The target was rat extracellular superoxide dismutase [Cu-Zn].

Target sequence: SVTWTMSDTGESGVDLADRLDLVEKIGDTHSKDLEIWMELGKQREADAREMHAVCRVQPSAMLPPDQPQITGLVLFRQLGPSSRLEASFNLEGFPAEQNTSNHAIHVHEFGDLSQGCESTGPHYNPLGVPHPQHPGDFGNFVVRDGRLWKHRMGLATSLAGPHSILGRAVVVHAGEDDLGKGGNQASVQNGNAGRRLACCVVGTSNSEAWESQTKERKKRRRESECKTT

Starting minibinder: DDEFMAALNKKNYDLNDNEEIVAALEMIAKNFPGSPSIRKFLSNLFDTEEDAQAFAAKHGFKYENGKLTKLPQ

All structures and binding changes here came from computational predictions of each variant's interface, not from measurements.

## Mutant 1

D14N+L15F altered the binder loop after helix 1, where Asp14 lay against target Lys150, Leu15 against target His151 and Met153, and both hydrogen-bonded to the His151 backbone. Introducing the pair sharply decreased predicted affinity. The binder could not be placed reliably, so no contacts explained the loss.

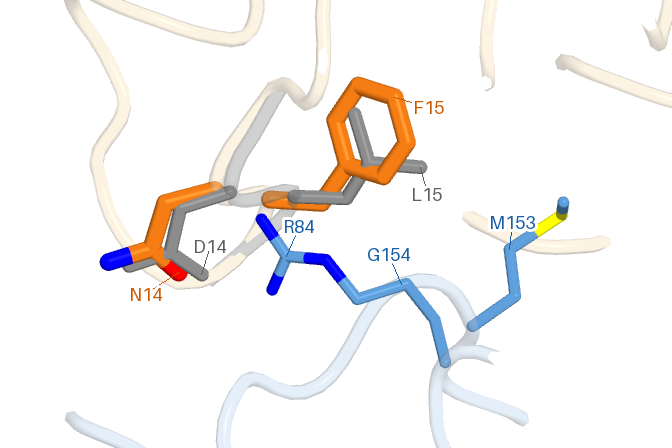
D14N+L15F near target Arg84, Met153 and Gly154 (blue), with old side chains gray, new ones orange and the old binder overlaid on the new pose. In every panel, a dashed line is a polar contact in that particular model; a bond that most other predictions lack is treated as absent in the text.

## Mutant 2

N44D+F46E+F55N+H59W changed the binder further along. Asn44, in helix 3, had hydrogen-bonded to target Arg77, loop residue Phe46 had touched target Arg221, and Phe55 and His59, in helix 4, had met target Glu225. The predicted result was a large loss relative to the starting design. No dependable complex emerged to show which replacement mattered.

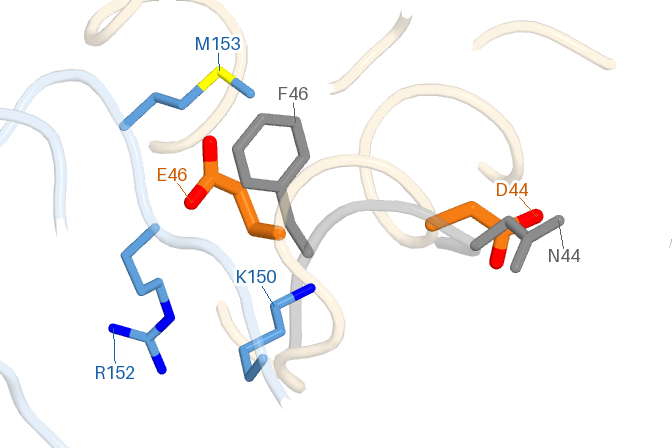
N44D+F46E near target Lys150, Arg152 and Met153, with the old binder overlaid.

## Mutant 3

D2W+Y13G+N44E+F46E replaced binder Asn44 and Phe46 again, along with the peripheral Tyr13 and helix 1's Asp2, which had salt-bridged to target Arg84. The prediction was that binding went down. Both glutamates found target arginines, but Glu44 also sat near target Glu86. That repulsion, or the missing Arg84 bridge, may have outweighed the gains.

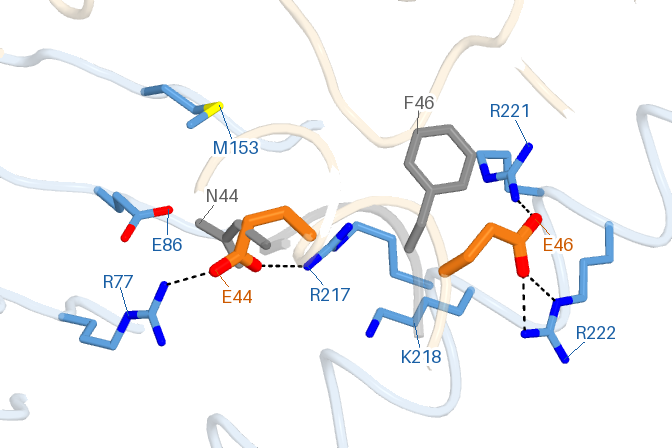
N44E+F46E with target Arg77, Glu86, Arg217, Arg221 and Arg222.

## Mutant 4

L15F+N16D replaced binder Leu15, beside target His151 and Met153, and Asn16, which had rested against target Trp149, Lys150, His151 and Arg217. This binder was predicted to engage more tightly than the starting design and became the current lead.

Phe15 preserved leucine's contacts, while Asp16 formed salt bridges with target Arg217 and Arg220. An acid facing that basic helix was a plausible source of the gain, though neither replacement was tested alone.

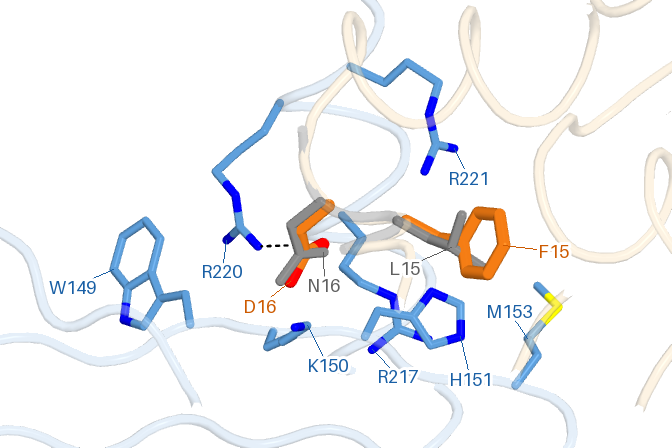
L15F+N16D with target His151, Met153, Arg217 and Arg220.

## Mutant 5

D47E lengthened a binder loop acid that had paired with target Lys218 and Arg222. Introducing it left predicted affinity essentially unchanged, and it was not kept. Glu47 retained the Arg222 bridge and leaned against Lys218, so the extra length was apparently tolerated in this background.

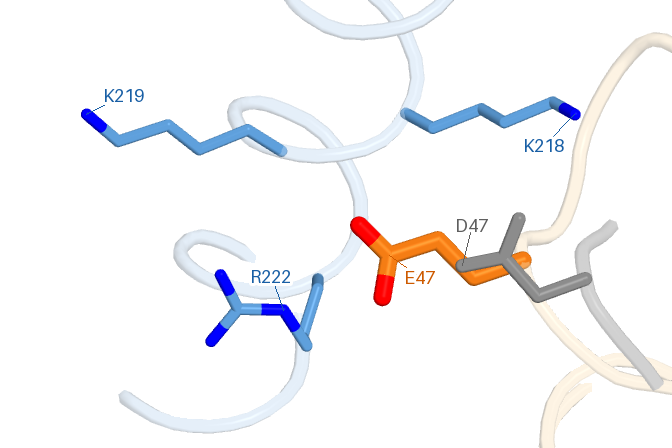
D47E with target Lys218, Lys219 and Arg222.

## Mutant 6

M5F+D14N replaced binder Met5, lying in helix 1 against target Arg84, Met153 and Gly154, and Asp14, beside target Lys150 and His151. Computed binding showed a large loss relative to the current lead. Phe5 lacked the Arg84 contact, Asn14 moved to target Trp149, and binder Asn9 lost its hydrogen bond to target Arg152. The rigid ring may have displaced helix 1, but its effect was not isolated.

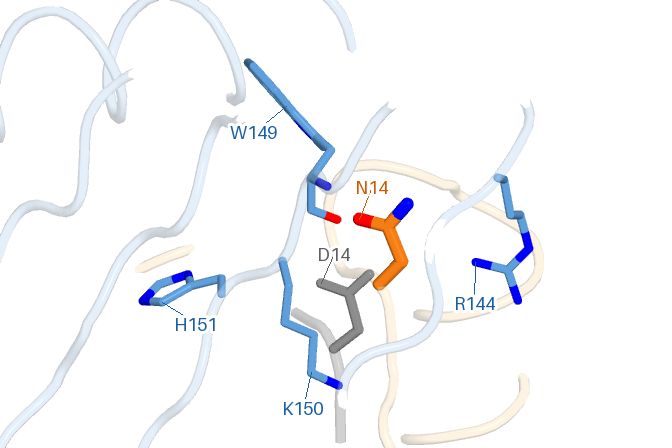
D14N with target Trp149, Lys150 and His151.

## Mutant 7

K40L+N44L made binder helix 3 more hydrophobic. Lys40 had only grazed target Leu79, whereas Asn44 had hydrogen-bonded to target Arg77 and Glu86. Predicted binding was down steeply. The binder shifted, with Leu40 against Leu79 and Leu44 against target Met153. A leucine side chain cannot hydrogen-bond, which probably left the charged pair less well satisfied.

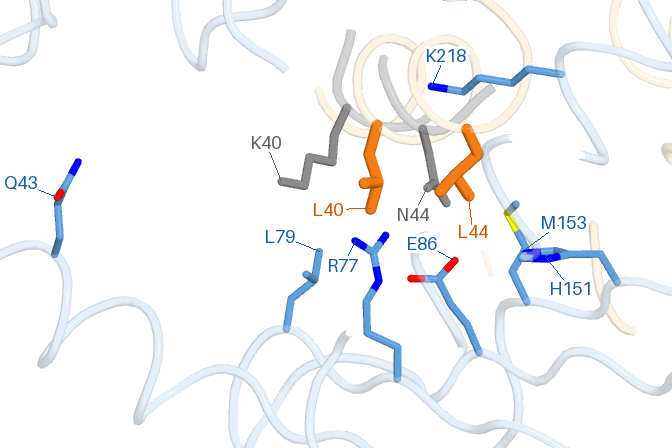
K40L+N44L with target Arg77, Leu79, Glu86 and Met153.

## Mutant 8

D2Q neutralized binder Asp2, the salt-bridge partner of target Arg84. The mutant was modelled as binding less tightly than the current lead. Gln2 hydrogen-bonded to Arg84 and the backbone of target Ser82, suggesting that neutral hydrogen bonds did not make up for the charge pair.

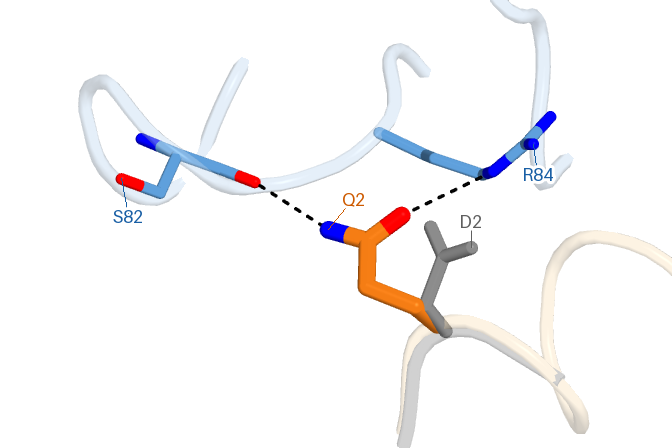
D2Q with target Ser82 and Arg84.

## Mutant 9

K40L alone replaced the binder lysine at the edge of target Leu79. Introducing it slightly increased predicted affinity, making this the current lead. Leu40 settled against Leu79, a hydrophobic match that may explain the gain, although the binder loop lost hydrogen bonds to target His151. By comparison, N44L looked responsible for the loss in mutant 7.

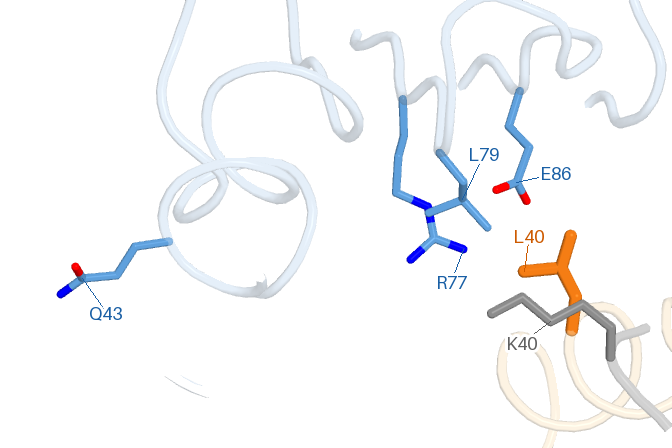
K40L with target Gln43, Arg77, Leu79 and Glu86.

## Mutant 10

D2Q+N12Y+D16Y+N44Y replaced binder Asp2, Asn12, Asp16 and Asn44, whose polar partners on the target had included Arg84, Arg152, Arg220 and Glu86, respectively. The predicted result was a heavy loss against the current lead. The binding mode was too uncertain to interpret, though bulky rings might fit poorly where small polar groups had been.

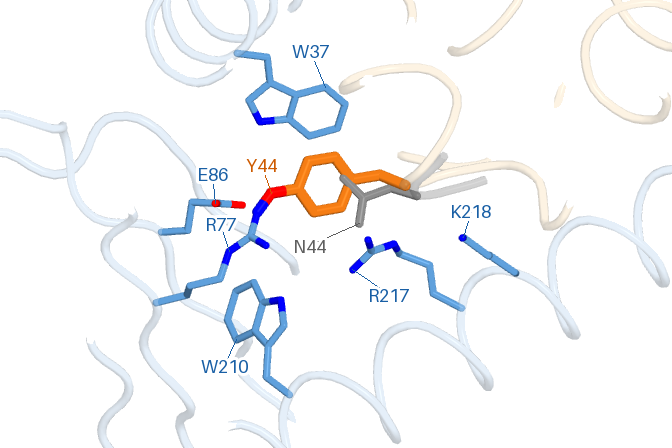
N44Y near target Arg77, Glu86 and Trp210, with the old binder overlaid.

## Mutant 11

N9D+N18D+N44M+N65D replaced four binder asparagines. Asn9 had hydrogen-bonded to target Arg152 and Asn44 to target Glu86, while Asn18 was marginal and Asn65 had no lasting contact. The prediction put binding slightly down. Asp9 and Asp18 gained salt bridges to target Arg152 and Arg221, respectively, but Met44 turned to target Trp210. Losing the polar contact at position 44 may have offset the new bridges.

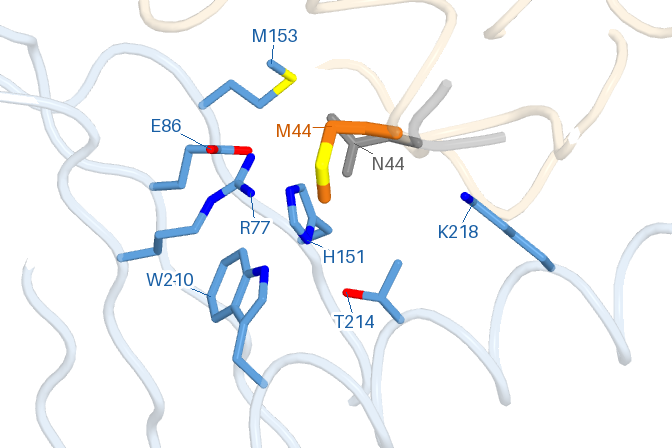
N44M with target Arg77, Glu86, Met153 and Trp210.

## Mutant 12

D47E returned, now in the binder carrying Leu40, where Asp47 had paired with target Arg222. This mutant was predicted to engage far less tightly than the current lead. Glu47 kept the bridge, but binder Leu40 came away from target Leu79. The local contacts did not explain so large a drop, and the contrast with mutant 5 suggested a dependence on the surrounding sequence.

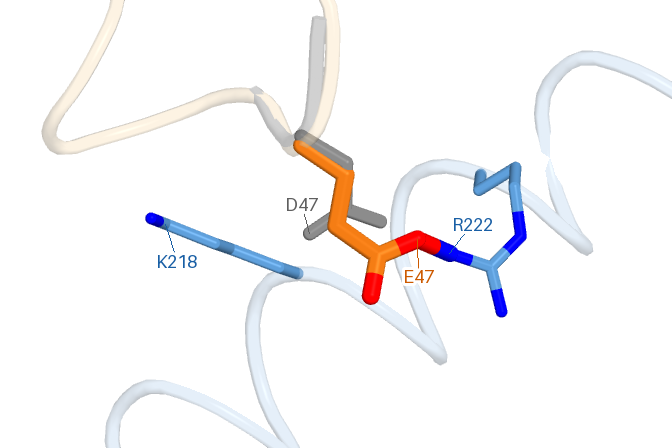
D47E near target Lys218 and Arg222, with the old binder overlaid.

## Mutant 13

N9D+D14N+R39A+D47E replaced binder Asn9 and Asp47, partners of target Arg152 and Arg222, along with Asp14, by now only brushing the target, and Arg39, which had no consistent partner. Introducing the set slightly increased predicted affinity, and it became the current lead.

Asp9 salt-bridged to Arg152, Asn14 hydrogen-bonded to the backbone of target Trp149 and His151, and binder Phe15 recovered its backbone pairing with His151. Glu47 held Arg222, and Ala39 stayed clear. Better charge pairing and loop seating probably helped, but no single replacement could be credited.

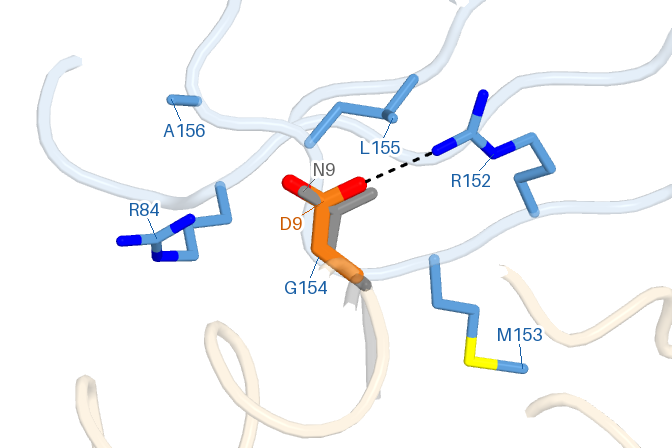
N9D with target Arg152, Gly154 and Leu155.

## Mutant 14

N44L+T48S replaced binder Asn44, then hydrogen-bonded to target Arg77, and Thr48, a loop residue without a stable contact. Computed binding showed a loss relative to the current lead. Leu44 still touched target Met153, but the hydrogen bond disappeared and the binder shifted. As in mutant 7, packing alone seemed insufficient here, although Ser48 could have contributed.

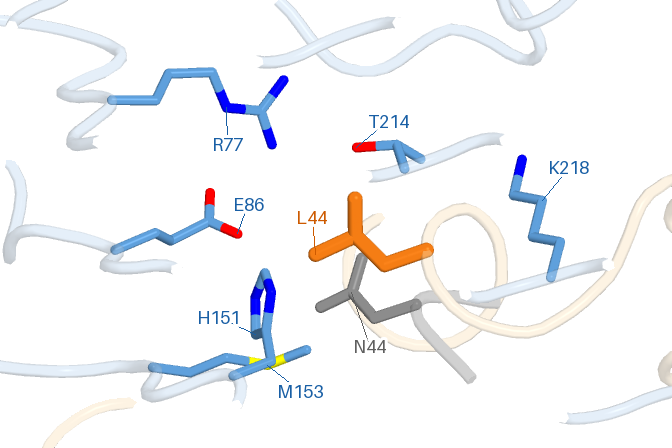
N44L with target Arg77, Glu86 and Met153.

## Mutant 15

F41W+F55K replaced binder Phe41, resting on target Met153, and Phe55, resting on target Glu225. Predicted binding fell sharply. Both contacts survived, and Lys55 even added a salt bridge to Glu225, but binder Met5 lost target Arg84 and binder Asn12 lost its hydrogen bond to target Arg152. The altered shapes may have disturbed the wider fit.

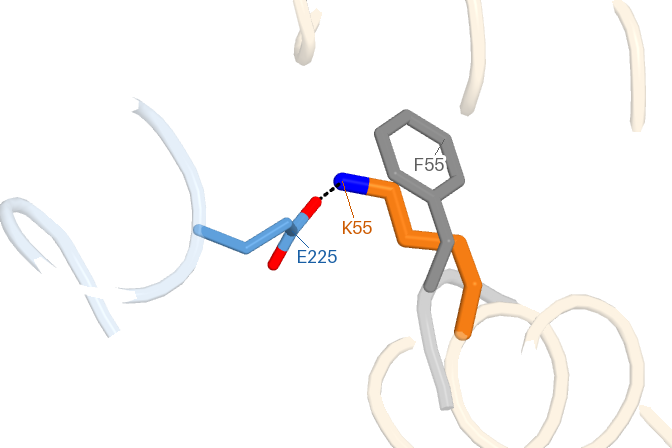
F55K with target Glu225.

## Mutant 16

M5L+D9E+N12D+N44E replaced binder Met5, against target Arg84 and Gly154; Asp9 and Asn12, both partners of target Arg152; and Asn44, bonded to target Arg77. The mutant was modelled as binding much less tightly than the current lead. All the new acids formed salt bridges, yet Glu44 again approached target Glu86, Leu5 moved to the target's N-terminal segment, and binder Asn14 lost its hold on the target backbone. Repulsion and a loosened loop were both plausible causes.

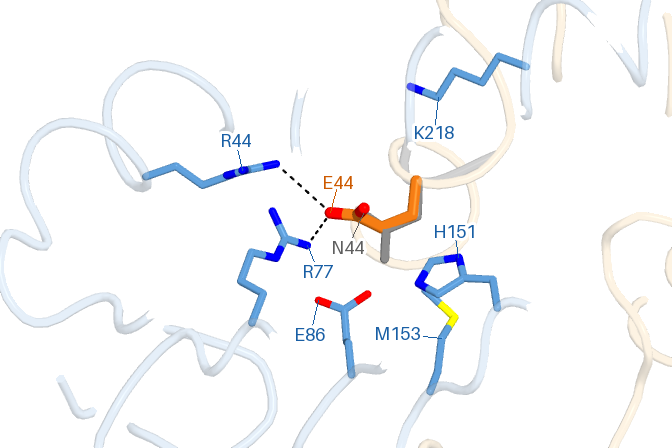
N44E near target Arg44, Arg77 and Glu86, with the old binder overlaid.

## Mutant 17

N18D+F55I replaced binder Asn18, which had hydrogen-bonded from helix 2 to target Arg221 and Glu225, and Phe55, also against Glu225. Introducing them greatly decreased predicted affinity. Asp18 paired with Arg221 but brought its charge close to Glu225, which Ile55 scarcely reached. Repulsion and lost packing probably acted together.

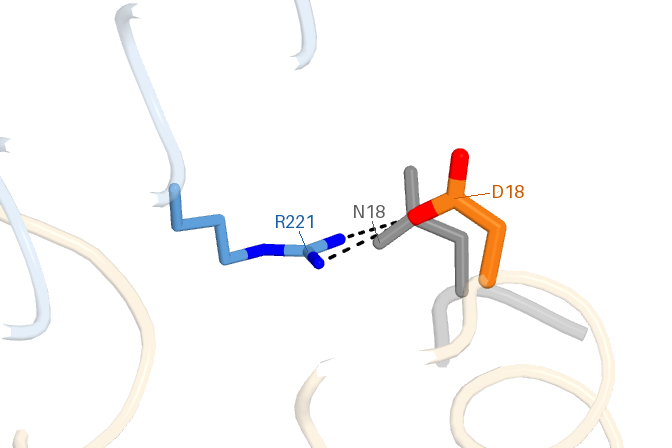
N18D near target Arg221, with the old binder overlaid.

## Mutant 18

N14D+F15Y+L40K+N44M replaced binder Asn14 and Phe15, both bonded to the backbone of target His151, and Leu40 and Asn44, partners of target Leu79 and Arg77. The predicted result was a large loss against the current lead. The His151 bonds persisted, but Lys40 left Leu79 and approached the like charge of target Arg44, while Met44 offered only packing. The helix 3 changes may have been costly, though the loop replacements could not be excluded.

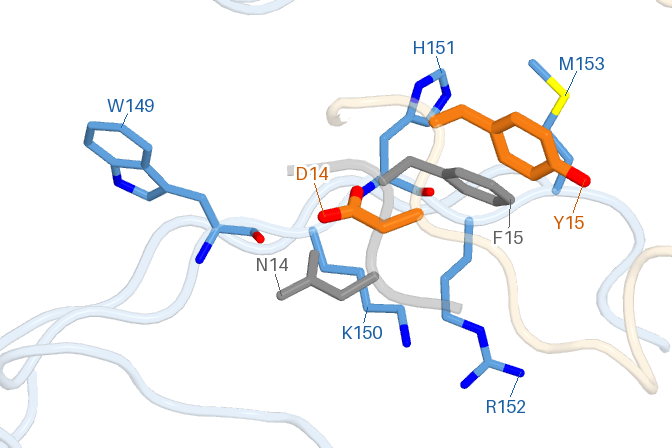
N14D+F15Y with target Trp149, Lys150, His151, Arg152 and Met153.

## The resulting design

The best design was mutant 13, carrying N9D+D14N+L15F+N16D+R39A+K40L+D47E. Its interface was modelled with confidence, and its predicted binding was far better than the starting design's.

Final sequence: DDEFMAALDKKNYNFDDNEEIVAALEMIAKNFPGSPSIALFLSNLFETEEDAQAFAAKHGFKYENGKLTKLPQ

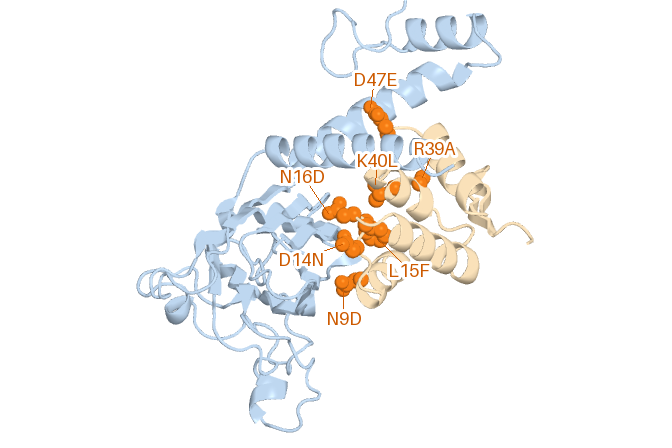
The whole final complex, with the target pale blue, the binder pale orange and side chains that differ from the start as orange spheres.

## What this target wants

The predictions favored a binder spanning the target strand from Trp149 to Leu155 and the charged helix from Arg217 to Glu225. At the center, hydrophobic binder residues Leu8, Phe15, Phe41 and Leu45 surrounded target Met153, while binder Asn14 and Phe15 hydrogen-bonded to the strand's backbone. Leucine at binder position 40 added a slight benefit beside target Leu79.

Acids were favored at binder positions 2, 9, 16 and 47, facing target Arg84, Arg152, Arg217 and Arg222, respectively. Only at position 2 was removing the charge tested alone, and the effect of glutamate at 47 depended on the background.

Where the target offered opposite charges side by side, the predictions favored a neutral amide: binder Asn44 by target Arg77 and Glu86 and, more tentatively, binder Asn18 by target Arg221 and Glu225. Every mutant replacing either did worse, although all carried other replacements.

The predictions therefore argued against acids at those mixed sites, hydrophobic or aromatic residues at binder position 44, and probably giving up binder Met5 or Phe55. Extra salt bridges often failed to improve predicted binding when existing packing or hydrogen bonds were lost.